Target, a nuclear transport factor 2 family protein from Streptomyces (possibly one domain of it): MTTATTARDVALAWLDARLAHDLDAVVGRATDDIVYDAPGIHLAGKDAFRKAEAMFLPMISGVTVISAFGDDTSALLMYSIDTAPVPGNTTGAHLTVTDGKISTLRVVYDQTPFAALRGGADQ
Starting binder, a nanobody: QVQLQESGGGLVQAGGSLRLSCAASGRTDGINLMGWFRQAPGKEREFVAAVTLVRGKTYNADSVKGRFTISRDNAKNTVSLQMNSLKPEDTAVYYCAALRLLRGGPYWDGYWGQGTQVTVSS

Predicted complex (target, then binder):
């Protein structure tokens, strides 16, 4: 049996793998030439993506999908991600999917809580 | 470039206490957090506790709040994890981590220790 998998389905499966801390599943859903972009961050290629995800996944304690849309080639997600230092961080993500795998991933989010961690403004 | 040396693991009965220690050496400039993660058999690695190196703000996973206390020695890039009221489900390899926040997050770059075994018997 064969079912069509949308980019939305791929993106939601990717978030599920993140919450499960399943690094192989997270990386396995990406193309070899994946490009990841976020404020101040550019990663190219599966090896760089794996390295970044390996440090991030253990920090995740929750993921809540707010909205998810997509067609055959792109998805747009809004979700909240919890880490102990930064709980409830609302994140927007745009993904493109090639042959059932994520080829680009662009993420936007509020940087204010992270700047406090860097600069020592814990107040 | 950063080396992490863990100590303090062992075997303890349920309800007991252990204190883990981790010292960082090498090129430690830019490290924002130090902390502890753990990995139980058959499970993925999970966050336990962390402390910021500038202000000393602490974070704990919900599963260990009120039982585990992380502390740091500013002069030596050393963190300790005091583990009280230990339960069998705390059994895991505990890894020290030194973490640098990449450009406003959410990704961290960092280093792991080799791990120290904590076994809590019932």
């Amino acid at each position: 049996m064969t079912t069509a998998t949308t980019a939305r389905d791929v993106a939601l499966a990717w978030l599920d793998a993140r919450l499960a801390h399943d690094l192989d599943a997270v990386v396995g859903r990406a193309t070899d030439d994946i490009v990841y972009d976020a404020p101040g961050i550019h990663l190219a290629g599966k090896d760089a993506f794996r390295k970044a995800e390996a440090m991030f996944l253990p920090m995740i304690s929750g993921v809540t999908v707010i909205s998810a849309f997509g067609d055959d080639t792109s998805a747009l997600l809004m979700y909240s991600i919890d880490t102990a230092p930064v709980p409830g961080n609302t994140t927007g993500a745009h993904l493109t999917v090639t042959d059932g795998k994520i080829s680009t991933l662009r993420v936007v989010y509020d940087q204010t809580p992270f700047a406090a961690l860097r600069g020592g403004a814990d107040q | 470039q950063v080396q992490l040396q863990e100590s303090g693991g062992g075997l303890v009965q349920a309800g007991g206490s252990l204190r883990l220690s981790c010292a960082a050496s090498g090129r430690t400039d830019g490290i924002n957090l130090m902390g502890w993660f753990r990995q139980a058999p058959g499970k993925e690695r999970e966050f336990v506790a962390a402390v910021t190196l500038v202000r000393g703000k602490t974070y704990n996973a919900d599963s260990v709040k009120g039982r585990f206390t992380i502390s740091r020695d500013n002069a030596k890039n050393t963190v300790s994890l005091q583990m009280n009221s230990l339960k069998p489900e705390d059994t895991a390899v505990y890894y020290c981590a030194a973490l640098r926040l990449l450009r406003g997050g959410p990704y961290w770059d960092g280093y792991w220790g080799q791990g120290t075994q904590v076994t809590v018997s019932s």

The site on the target combines a greasy patch with a polar rim. Tyr36, Ile41, Leu43, Ala52, Met55, Phe56, Pro58, Met59, Phe114 and Leu117 supply the greasy part. His21, Asp22, Arg118, Gly119 and Gly120 lie around it, and the loop Thr83 to Val86 forms another edge. The starting binder's third loop (CDR3) sits on the greasy patch, with its Tyr107 among the target's Tyr36, Leu43, Ala52 and Phe56. Its second loop (CDR2) lies near Ala84, Pro85 and Gly120, and its framework residues Phe37, Arg45 and Phe47 reach Pro58, Met59 and His21.

Structures and outcomes here are all computed predictions; none has been measured. Binder residues are numbered straight along the chain, not by an antibody scheme. Each step tests replacements on the parent sequence, meaning the best design so far.

Step 1: Thr52, Pro106 and Tyr107

Problem: What does Thr52Ile + Pro106Asn + Tyr107Val do? In the binder, Thr52 grazes the target's Leu117, and Pro106 lies against Phe56, Tyr109 and Phe114. Tyr107 hydrogen-bonds to Arg18 and Glu53 and fills a pocket lined by Tyr36, Leu43, Ala52, Glu53 and Phe56.

Solution: The variant is inferior by the score, so the parent sequence stays. The model cannot place the new side chains dependably, so contacts cannot explain the result. One likely factor is that valine has neither tyrosine's ring nor its hydroxyl.

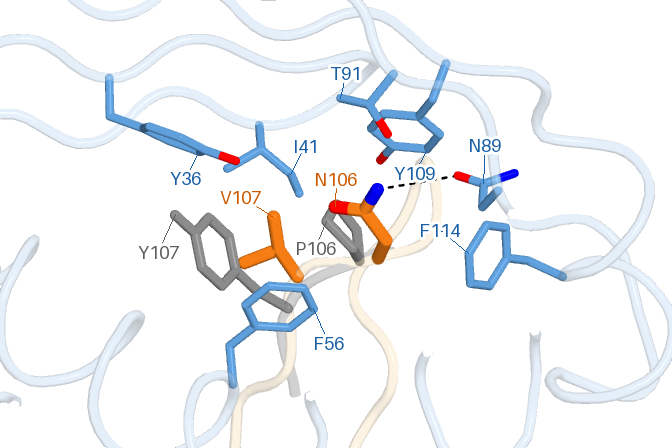
Tyr107Val and Pro106Asn near the target's Tyr36, Ile41, Phe56, Tyr109 and Phe114 (old side chains gray, new orange, target blue). Dashes in these pictures mark polar contacts in a single prediction; the text follows the consensus of the predictions, so the two can differ.

Step 2: Arg103 and Gly105

Problem: Does Arg103Lys + Gly105Ser matter? Arg103 rests on the target's Gly40, and the backbone of Gly105 hydrogen-bonds to Tyr109.

Solution: Hardly; the pair is predicted to be harmless, ranking about level, and the parent sequence is kept. Lys103 only grazes Pro39, Gly40 and Arg118, while Ser105 keeps the backbone bond and adds contact with Ile41. Both changes are modest in chemistry: lysine keeps the positive charge, and serine is small.

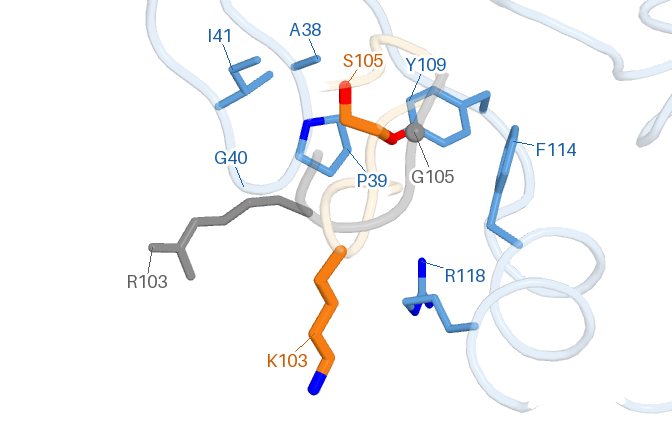
Arg103Lys and Gly105Ser beside the target's Gly40, Ile41, Tyr109 and Arg118.

Step 3: Val54, Tyr59 and Tyr107

Problem: How does the design respond to Val54Pro + Tyr59Pro + Tyr107Arg? Val54 grazes the target's Gly120, Tyr59 covers Ala84, Pro85 and Leu117, and Tyr107 holds the pocket described in step 1.

Solution: It ranks far lower, and the parent sequence stands. No reliable placement is available for the variant. Two aromatic side chains are lost together, which probably costs greasy contact, but the three effects cannot be separated.

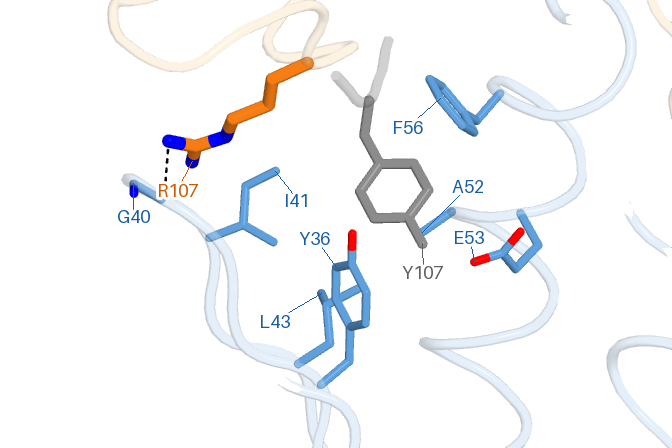
Tyr107Arg among the target's Tyr36, Leu43, Ala52, Glu53 and Phe56.

Step 4: Leu33 and Lys57

Problem: Can Leu33Val + Lys57His be tolerated? Leu33, in the first loop (CDR1), lightly touches the target's Pro85. Lys57 lies against Asp122, a residue of opposite charge.

Solution: The pair is predicted to impair binding, and the parent sequence is retained. The new contacts are too uncertain to read. Histidine is usually less positively charged than lysine, which may weaken the attraction to Asp122.

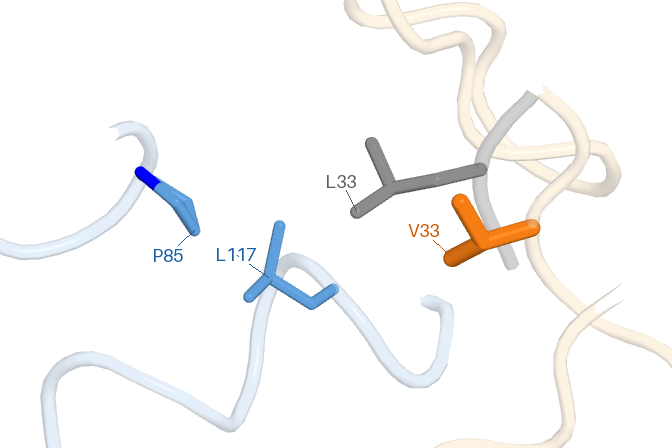
Leu33Val near the target's Pro85 and Leu117.

Step 5: Gly104 and Tyr107

Problem: What follows from Gly104Leu + Tyr107Lys? Gly104 brushes the target's Tyr109, Gln111, Phe114 and Arg118; Tyr107 is still the pocket residue, bonded to Arg18 and Glu53.

Solution: Predicted affinity is lower, and the parent sequence does not change. The model gives no trustworthy view of either new side chain. Lysine lacks an aromatic ring to set against the pocket's greasy walls, a plausible part of the loss.

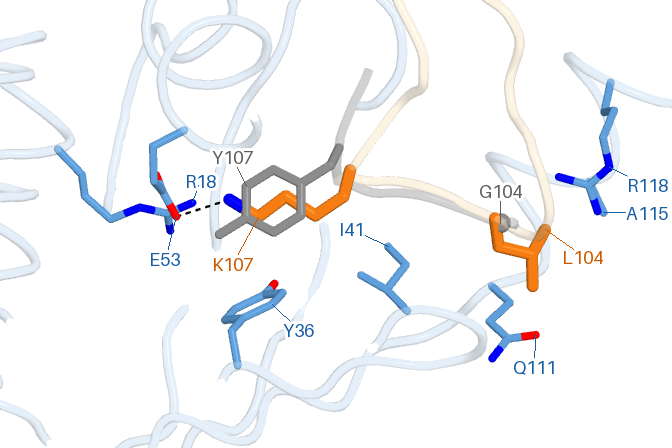
Tyr107Lys and Gly104Leu near the target's Arg18, Tyr36, Glu53, Gln111 and Arg118.

Step 6: Thr52, Tyr59 and Leu101

Problem: Are smaller or reshaped side chains enough in Thr52Ser + Tyr59Val + Leu101Ile? Thr52 grazes the target's Leu117, Tyr59 covers Ala84, Pro85 and Leu117, and Leu101 lies on Phe114 and Arg118.

Solution: By the score this trio is inferior, and the parent sequence remains. Ser52 still grazes Leu117. Val59 keeps Ala84 and Pro85 but loses Leu117, while Ile101 keeps its partners and gains Leu117. Gly104 also gains a backbone hydrogen bond to Gln111. The smaller side chain at 59 may matter, though the contacts alone do not settle it.

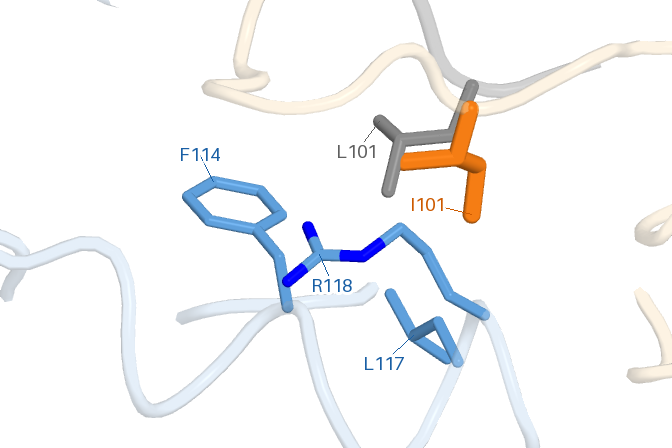
Leu101Ile against the target's Phe114, Leu117 and Arg118.

Step 7: Asn32 and Gly110

Problem: What is the effect of Asn32Phe + Gly110Leu? Asn32 lies against the target's Arg118, and Gly110 grazes Met55.

Solution: The pair is predicted to be strongly harmful, so the parent sequence is kept. Its contacts cannot be modelled with confidence. Both new side chains are much bulkier than the old ones, and crowding is a possible cause.

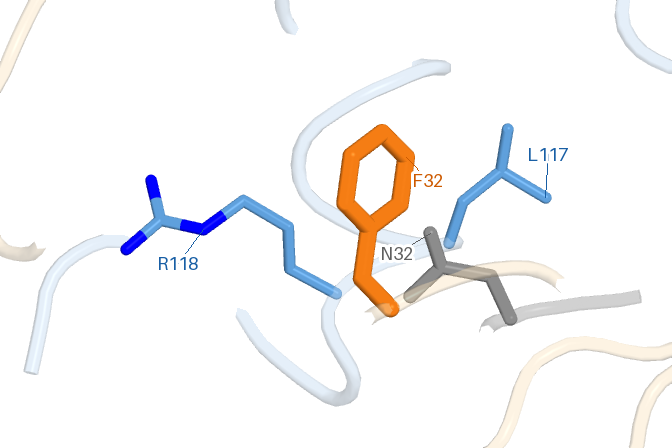
Asn32Phe near the target's Leu117 and Arg118.

Step 8: Val54, Leu101 and Gly104

Problem: Does Val54Ile + Leu101Pro + Gly104Thr help or hurt? Val54 grazes the target's Gly120, Leu101 covers Phe114 and Arg118, and Gly104 brushes Tyr109, Gln111, Phe114 and Arg118.

Solution: It ranks lower, and the parent sequence holds. Ile54 has no steady partner, and Pro101 keeps only Arg118. Thr104 gains hydrogen bonds to the backbone of Pro39 and Gly40 and lies on Pro39 and Gln111, while the backbone of Arg103 bonds to Arg118. These gains do not explain the poorer result.

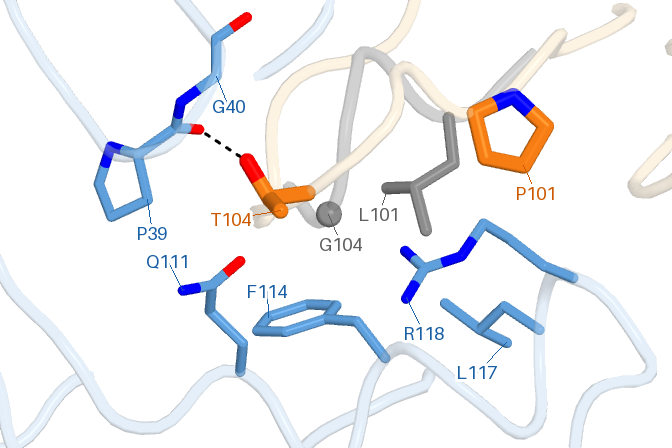
Gly104Thr and Leu101Pro near the target's Pro39, Gly40, Gln111, Phe114 and Arg118.

Step 9: Gly30 and Leu33

Problem: What does Gly30Ser + Leu33Ile change? Gly30 has no steady contact with the target, and Leu33 touches Pro85 only lightly.

Solution: The variant is predicted to bind less well, and the parent sequence continues. Ser30 still touches nothing steadily, while Ile33 now lies on Leu117. Elsewhere the binder's Thr52 reaches Leu117, Leu102 reaches Ile41, and Asp109 forms a salt bridge with the target's Lys51. The contacts improve while the rank falls, so they leave the result unexplained.

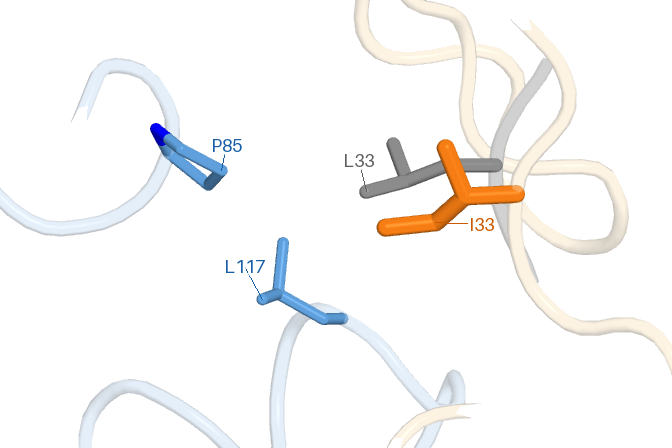
Leu33Ile beside the target's Pro85 and Leu117.

Step 10: Val54 and Gly104

Problem: How does Val54Arg + Gly104Asn compare? Val54 grazes the target's Gly120, and Gly104 brushes Tyr109, Gln111, Phe114 and Arg118.

Solution: It ranks far higher and becomes the new parent sequence. The side chain of Arg54 hydrogen-bonds to the backbone of Gly119 and lies against that residue. Asn104 forms a backbone hydrogen bond to Tyr109 and covers Gln111, while the backbone of Arg103 bonds to Arg118. A long, polar side chain at 54 probably suits this loop, but the two replacements are not tested apart.

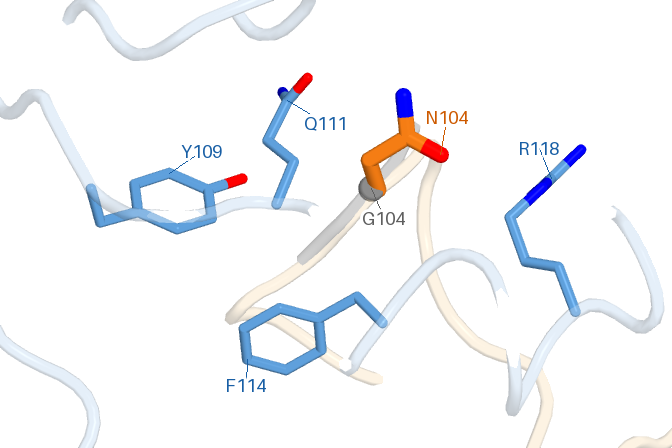
Gly104Asn near the target's Tyr109, Gln111, Phe114 and Arg118.

Step 11: Thr52 and Arg103

Problem: Can the new parent sequence accept Thr52Val + Arg103Pro? Thr52 grazes the target's Leu117. The side chain of Arg103 hydrogen-bonds to the backbone of Gly40 and lies on Gly40 and Ile41, while its backbone bonds to Arg118.

Solution: Predicted affinity is much lower, and the parent sequence stays. Val52 still grazes Leu117, but Pro103 retains only the backbone bond to Arg118. Tyr59 and Leu101 gain Leu117, and Tyr107 gains a hydrogen bond to Tyr36 but leaves Leu43; Asn32 loses its bond to the backbone of Leu117. Proline cannot replace arginine's long, polar side chain, a likely contributor.

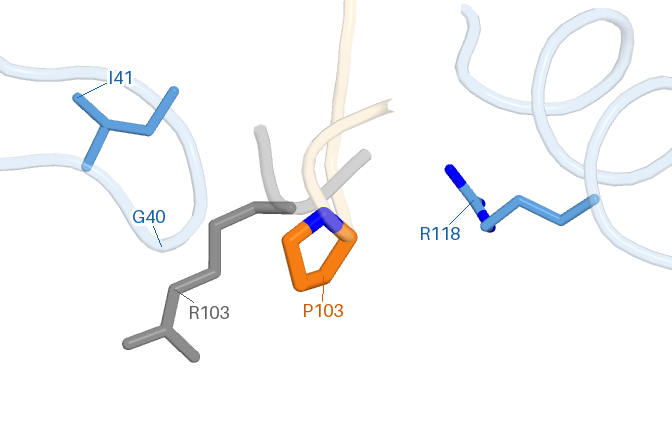
Arg103Pro near the target's Gly40, Ile41 and Arg118.

Step 12: Arg55 and Tyr107

Problem: What happens with Arg55Ser + Tyr107Asp? Arg55 currently has no steady contact with the target, while Tyr107 fills its pocket and bonds to Arg18 and Glu53.

Solution: The pair is inferior by the score, and the parent sequence is unchanged. Ser55 remains without a steady partner, Asp107 only grazes Ile41, and the whole binder shifts. Backbone bonds from Arg45 to His21 and from Phe47 to Pro58 disappear, despite new contacts from Ala97, Leu101 and Trp108. A small, negatively charged side chain seems a poor substitute for tyrosine in a greasy pocket that includes Glu53.

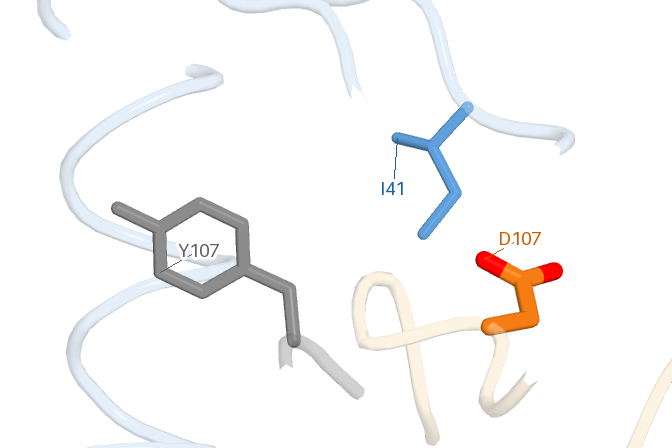
Tyr107Asp near the target's Ile41, with the old binder laid onto the new pose.

Step 13: Arg103 and Asn104

Problem: Is Arg103Ser + Asn104Phe an even exchange? Arg103 bonds to the target's Gly40 and Arg118 and touches Ile41; Asn104 covers Gln111 and has a backbone bond to Tyr109.

Solution: No; it is predicted to impair binding severely, and the parent sequence is kept. Ser103 still touches Gly40 and Ile41 and keeps its backbone bond to Arg118, but loses the side-chain bond to Gly40. Phe104 spreads over Gln111, Phe114, Ala115 and Arg118 without the bond to Tyr109. The lost polar links may outweigh the added greasy contact, though this is uncertain.

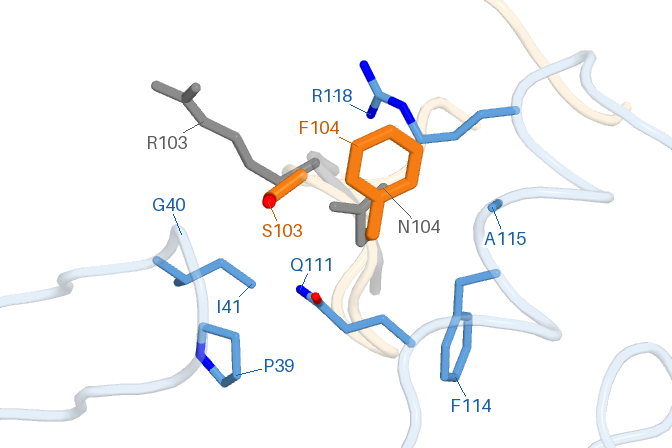
Asn104Phe and Arg103Ser near the target's Gly40, Ile41, Gln111, Phe114 and Arg118.

Step 14: Arg54 and Tyr107

Problem: What does Arg54Tyr + Tyr107Asn do? Arg54 bonds to the backbone of the target's Gly119 and lies on it, and Tyr107 occupies the pocket.

Solution: The variant ranks far lower, leaving the parent sequence in place. Tyr54 still covers Gly119 but loses the hydrogen bond. Asn107 touches Ile41 and bonds to Tyr109, giving up the rest of the pocket. Asparagine is small and polar, so it probably fills this greasy space poorly.

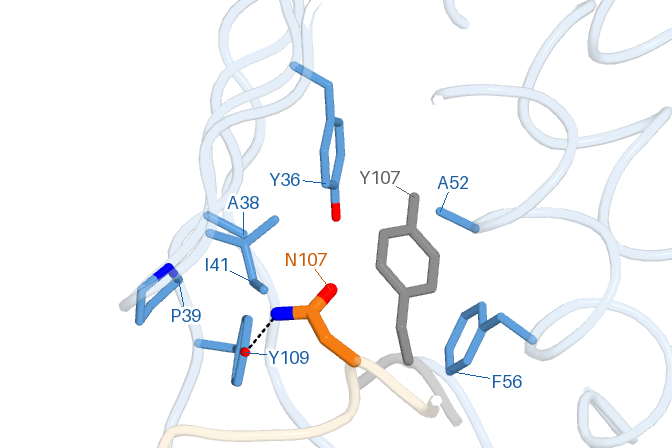
Tyr107Asn near the target's Tyr36, Ile41, Ala52, Phe56 and Tyr109.

Step 15: Tyr59 and Tyr107

Problem: How does Tyr59His + Tyr107Arg fare? Tyr59 covers the target's Ala84 and Pro85, and Tyr107 is still bonded to Arg18 and Glu53 in its pocket.

Solution: It is predicted to be very harmful, and the parent sequence survives. No firm placement emerges for either side chain. Arginine at 107 brings a positive charge close to the target's Arg18 and lacks an aromatic ring, which may contribute.

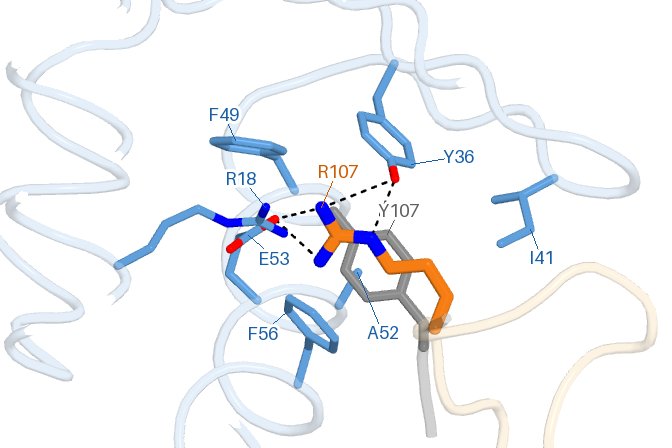
Tyr107Arg near the target's Arg18, Tyr36, Ala52, Glu53 and Phe56.

Step 16: Leu102, Asn104 and Trp108

Problem: What results from Leu102Trp + Asn104Gly + Trp108Phe? Leu102 grazes the target's Ile41 and Arg118, Asn104 covers Gln111 and has a backbone bond to Tyr109, and Trp108 lies on Met59 and Leu117.

Solution: The trio is superior by the score and becomes the parent sequence. Phe108 now lies among Tyr36, Ile41, Leu43, Ala52 and Phe56. Trp102 makes a backbone bond to Arg118, and Gly104 keeps the one to Tyr109. Asn32 gains contact with Arg118, while Thr52 and Tyr59 gain Leu117; Leu101 leaves Phe114 and Arg103 leaves Gly40. Phenylalanine's nonpolar ring probably suits the greasy pocket, but no single replacement can claim the gain.

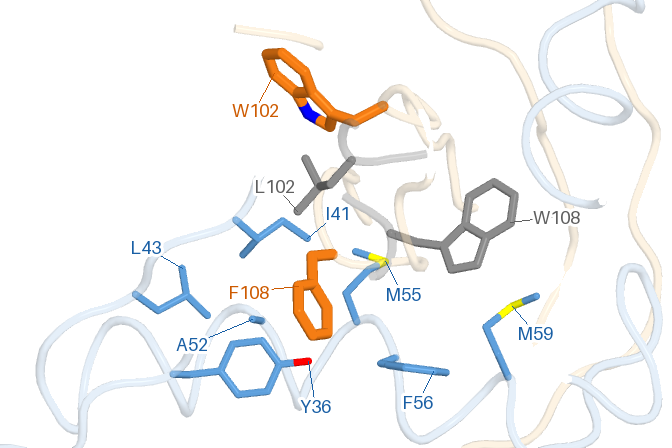
Trp108Phe and Leu102Trp near the target's Tyr36, Ile41, Leu43, Ala52 and Phe56.

Step 17: Gly104, Gly105 and Tyr107

Problem: Does the rearranged loop accept Gly104Val + Gly105Leu + Tyr107Arg? Gly104 has a backbone bond to the target's Tyr109, and Gly105 grazes Tyr109, Phe114 and Arg118. Tyr107 now touches Phe56, Met59, Thr83 and Phe114 and hydrogen-bonds to Thr83.

Solution: Predicted affinity falls sharply, so the parent sequence remains. The model offers no dependable contacts to compare. Two glycines become bulkier and a tyrosine becomes charged, so crowding and the loss of the ring are both plausible.

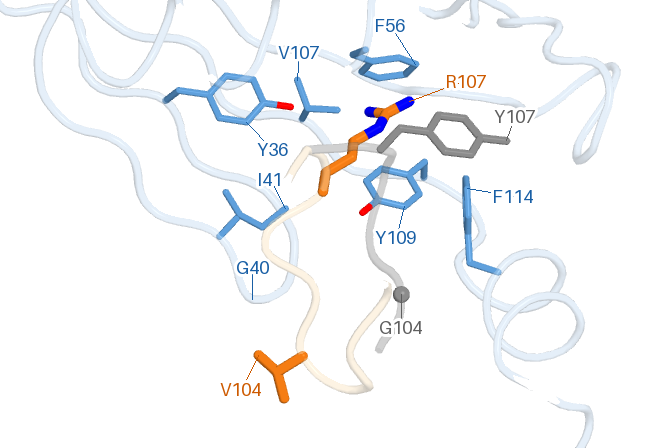
Tyr107Arg and Gly104Val near the target's Tyr36, Ile41, Phe56, Tyr109 and Phe114, laid onto the earlier design's pose.

Step 18: Leu101 and Gly110

Problem: What does Leu101Met + Gly110Ala do? Leu101 lies on the target's Leu117 and Arg118, and Gly110 grazes Met55.

Solution: It ranks far lower, and the parent sequence is retained. Met101 keeps both partners and adds Phe114, Ala110 lies on Met55, and Trp102 gains Ile41, Leu43 and Ala52. Yet the binder shifts, and Glu44 and Arg45 lose their contacts with His21. That loss may matter, but the contacts do not clearly account for so large a drop.

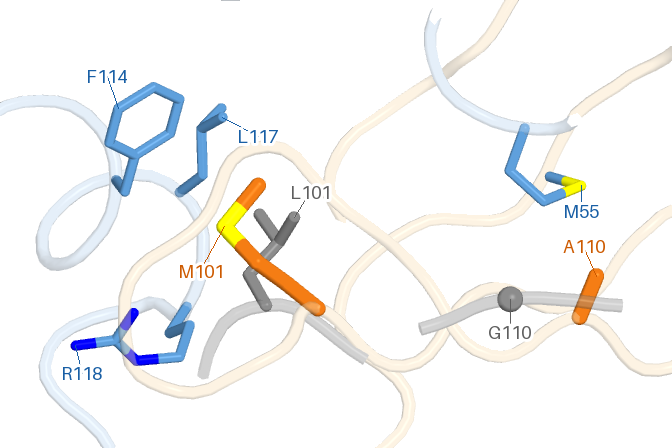
Leu101Met and Gly110Ala near the target's Met55, Phe114, Leu117 and Arg118.

The final design

The best design is the parent sequence from step 16. It differs from the start by Val54Arg, Leu102Trp and Trp108Phe, with position 104 back to glycine, and ranks far higher than the start.

Final binder: QVQLQESGGGLVQAGGSLRLSCAASGRTDGINLMGWFRQAPGKEREFVAAVTLRRGKTYNADSVKGRFTISRDNAKNTVSLQMNSLKPEDTAVYYCAALRLWRGGPYFDGYWGQGTQVTVSS

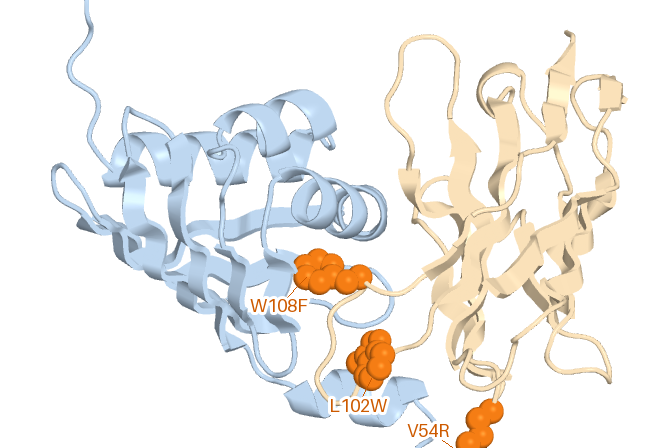
The whole final complex, target pale blue and binder pale orange, with the changed side chains as orange spheres.

What this target wants from a binder

The predictions favor aromatic side chains in CDR3 over the greasy patch. In the final model Phe108 fills the pocket of Tyr36, Ile41, Leu43, Ala52 and Phe56, while Tyr107 covers Phe56, Met59 and Phe114 and bonds to Thr83. Every replacement of Tyr107, whether by valine, arginine, lysine, aspartate or asparagine, appears in a lower-ranking variant. Each came with other changes, so the pattern is suggestive rather than proven.

At position 54, a long, polar arginine that can bond to the backbone of Gly119 is favored; variants with proline, isoleucine or tyrosine there rank lower. Tyr59 is best kept as a cover for Ala84, Pro85 and Leu117, since proline, valine and histidine all occur in poorer variants. At 103, lysine with Gly105Ser is about neutral, whereas proline and serine accompany large losses, so a long, positively charged side chain looks safer.

Position 104 is less clear. Asparagine and glycine each appear in an improved design, while leucine, threonine, phenylalanine and valine appear in poorer ones, which favors a residue that keeps the backbone bond to Tyr109. Leu101 and Gly110 are also best left alone, though the contacts do not fully show why. Framework residues Phe37, Arg45 and Phe47 are never replaced here, but they hold Pro58, Met59 and His21 in the final model and merit preserving.

The things to avoid are charged or small polar side chains at 107, bulk at 110, and trusting contact gains alone: several variants gain contacts and still rank lower.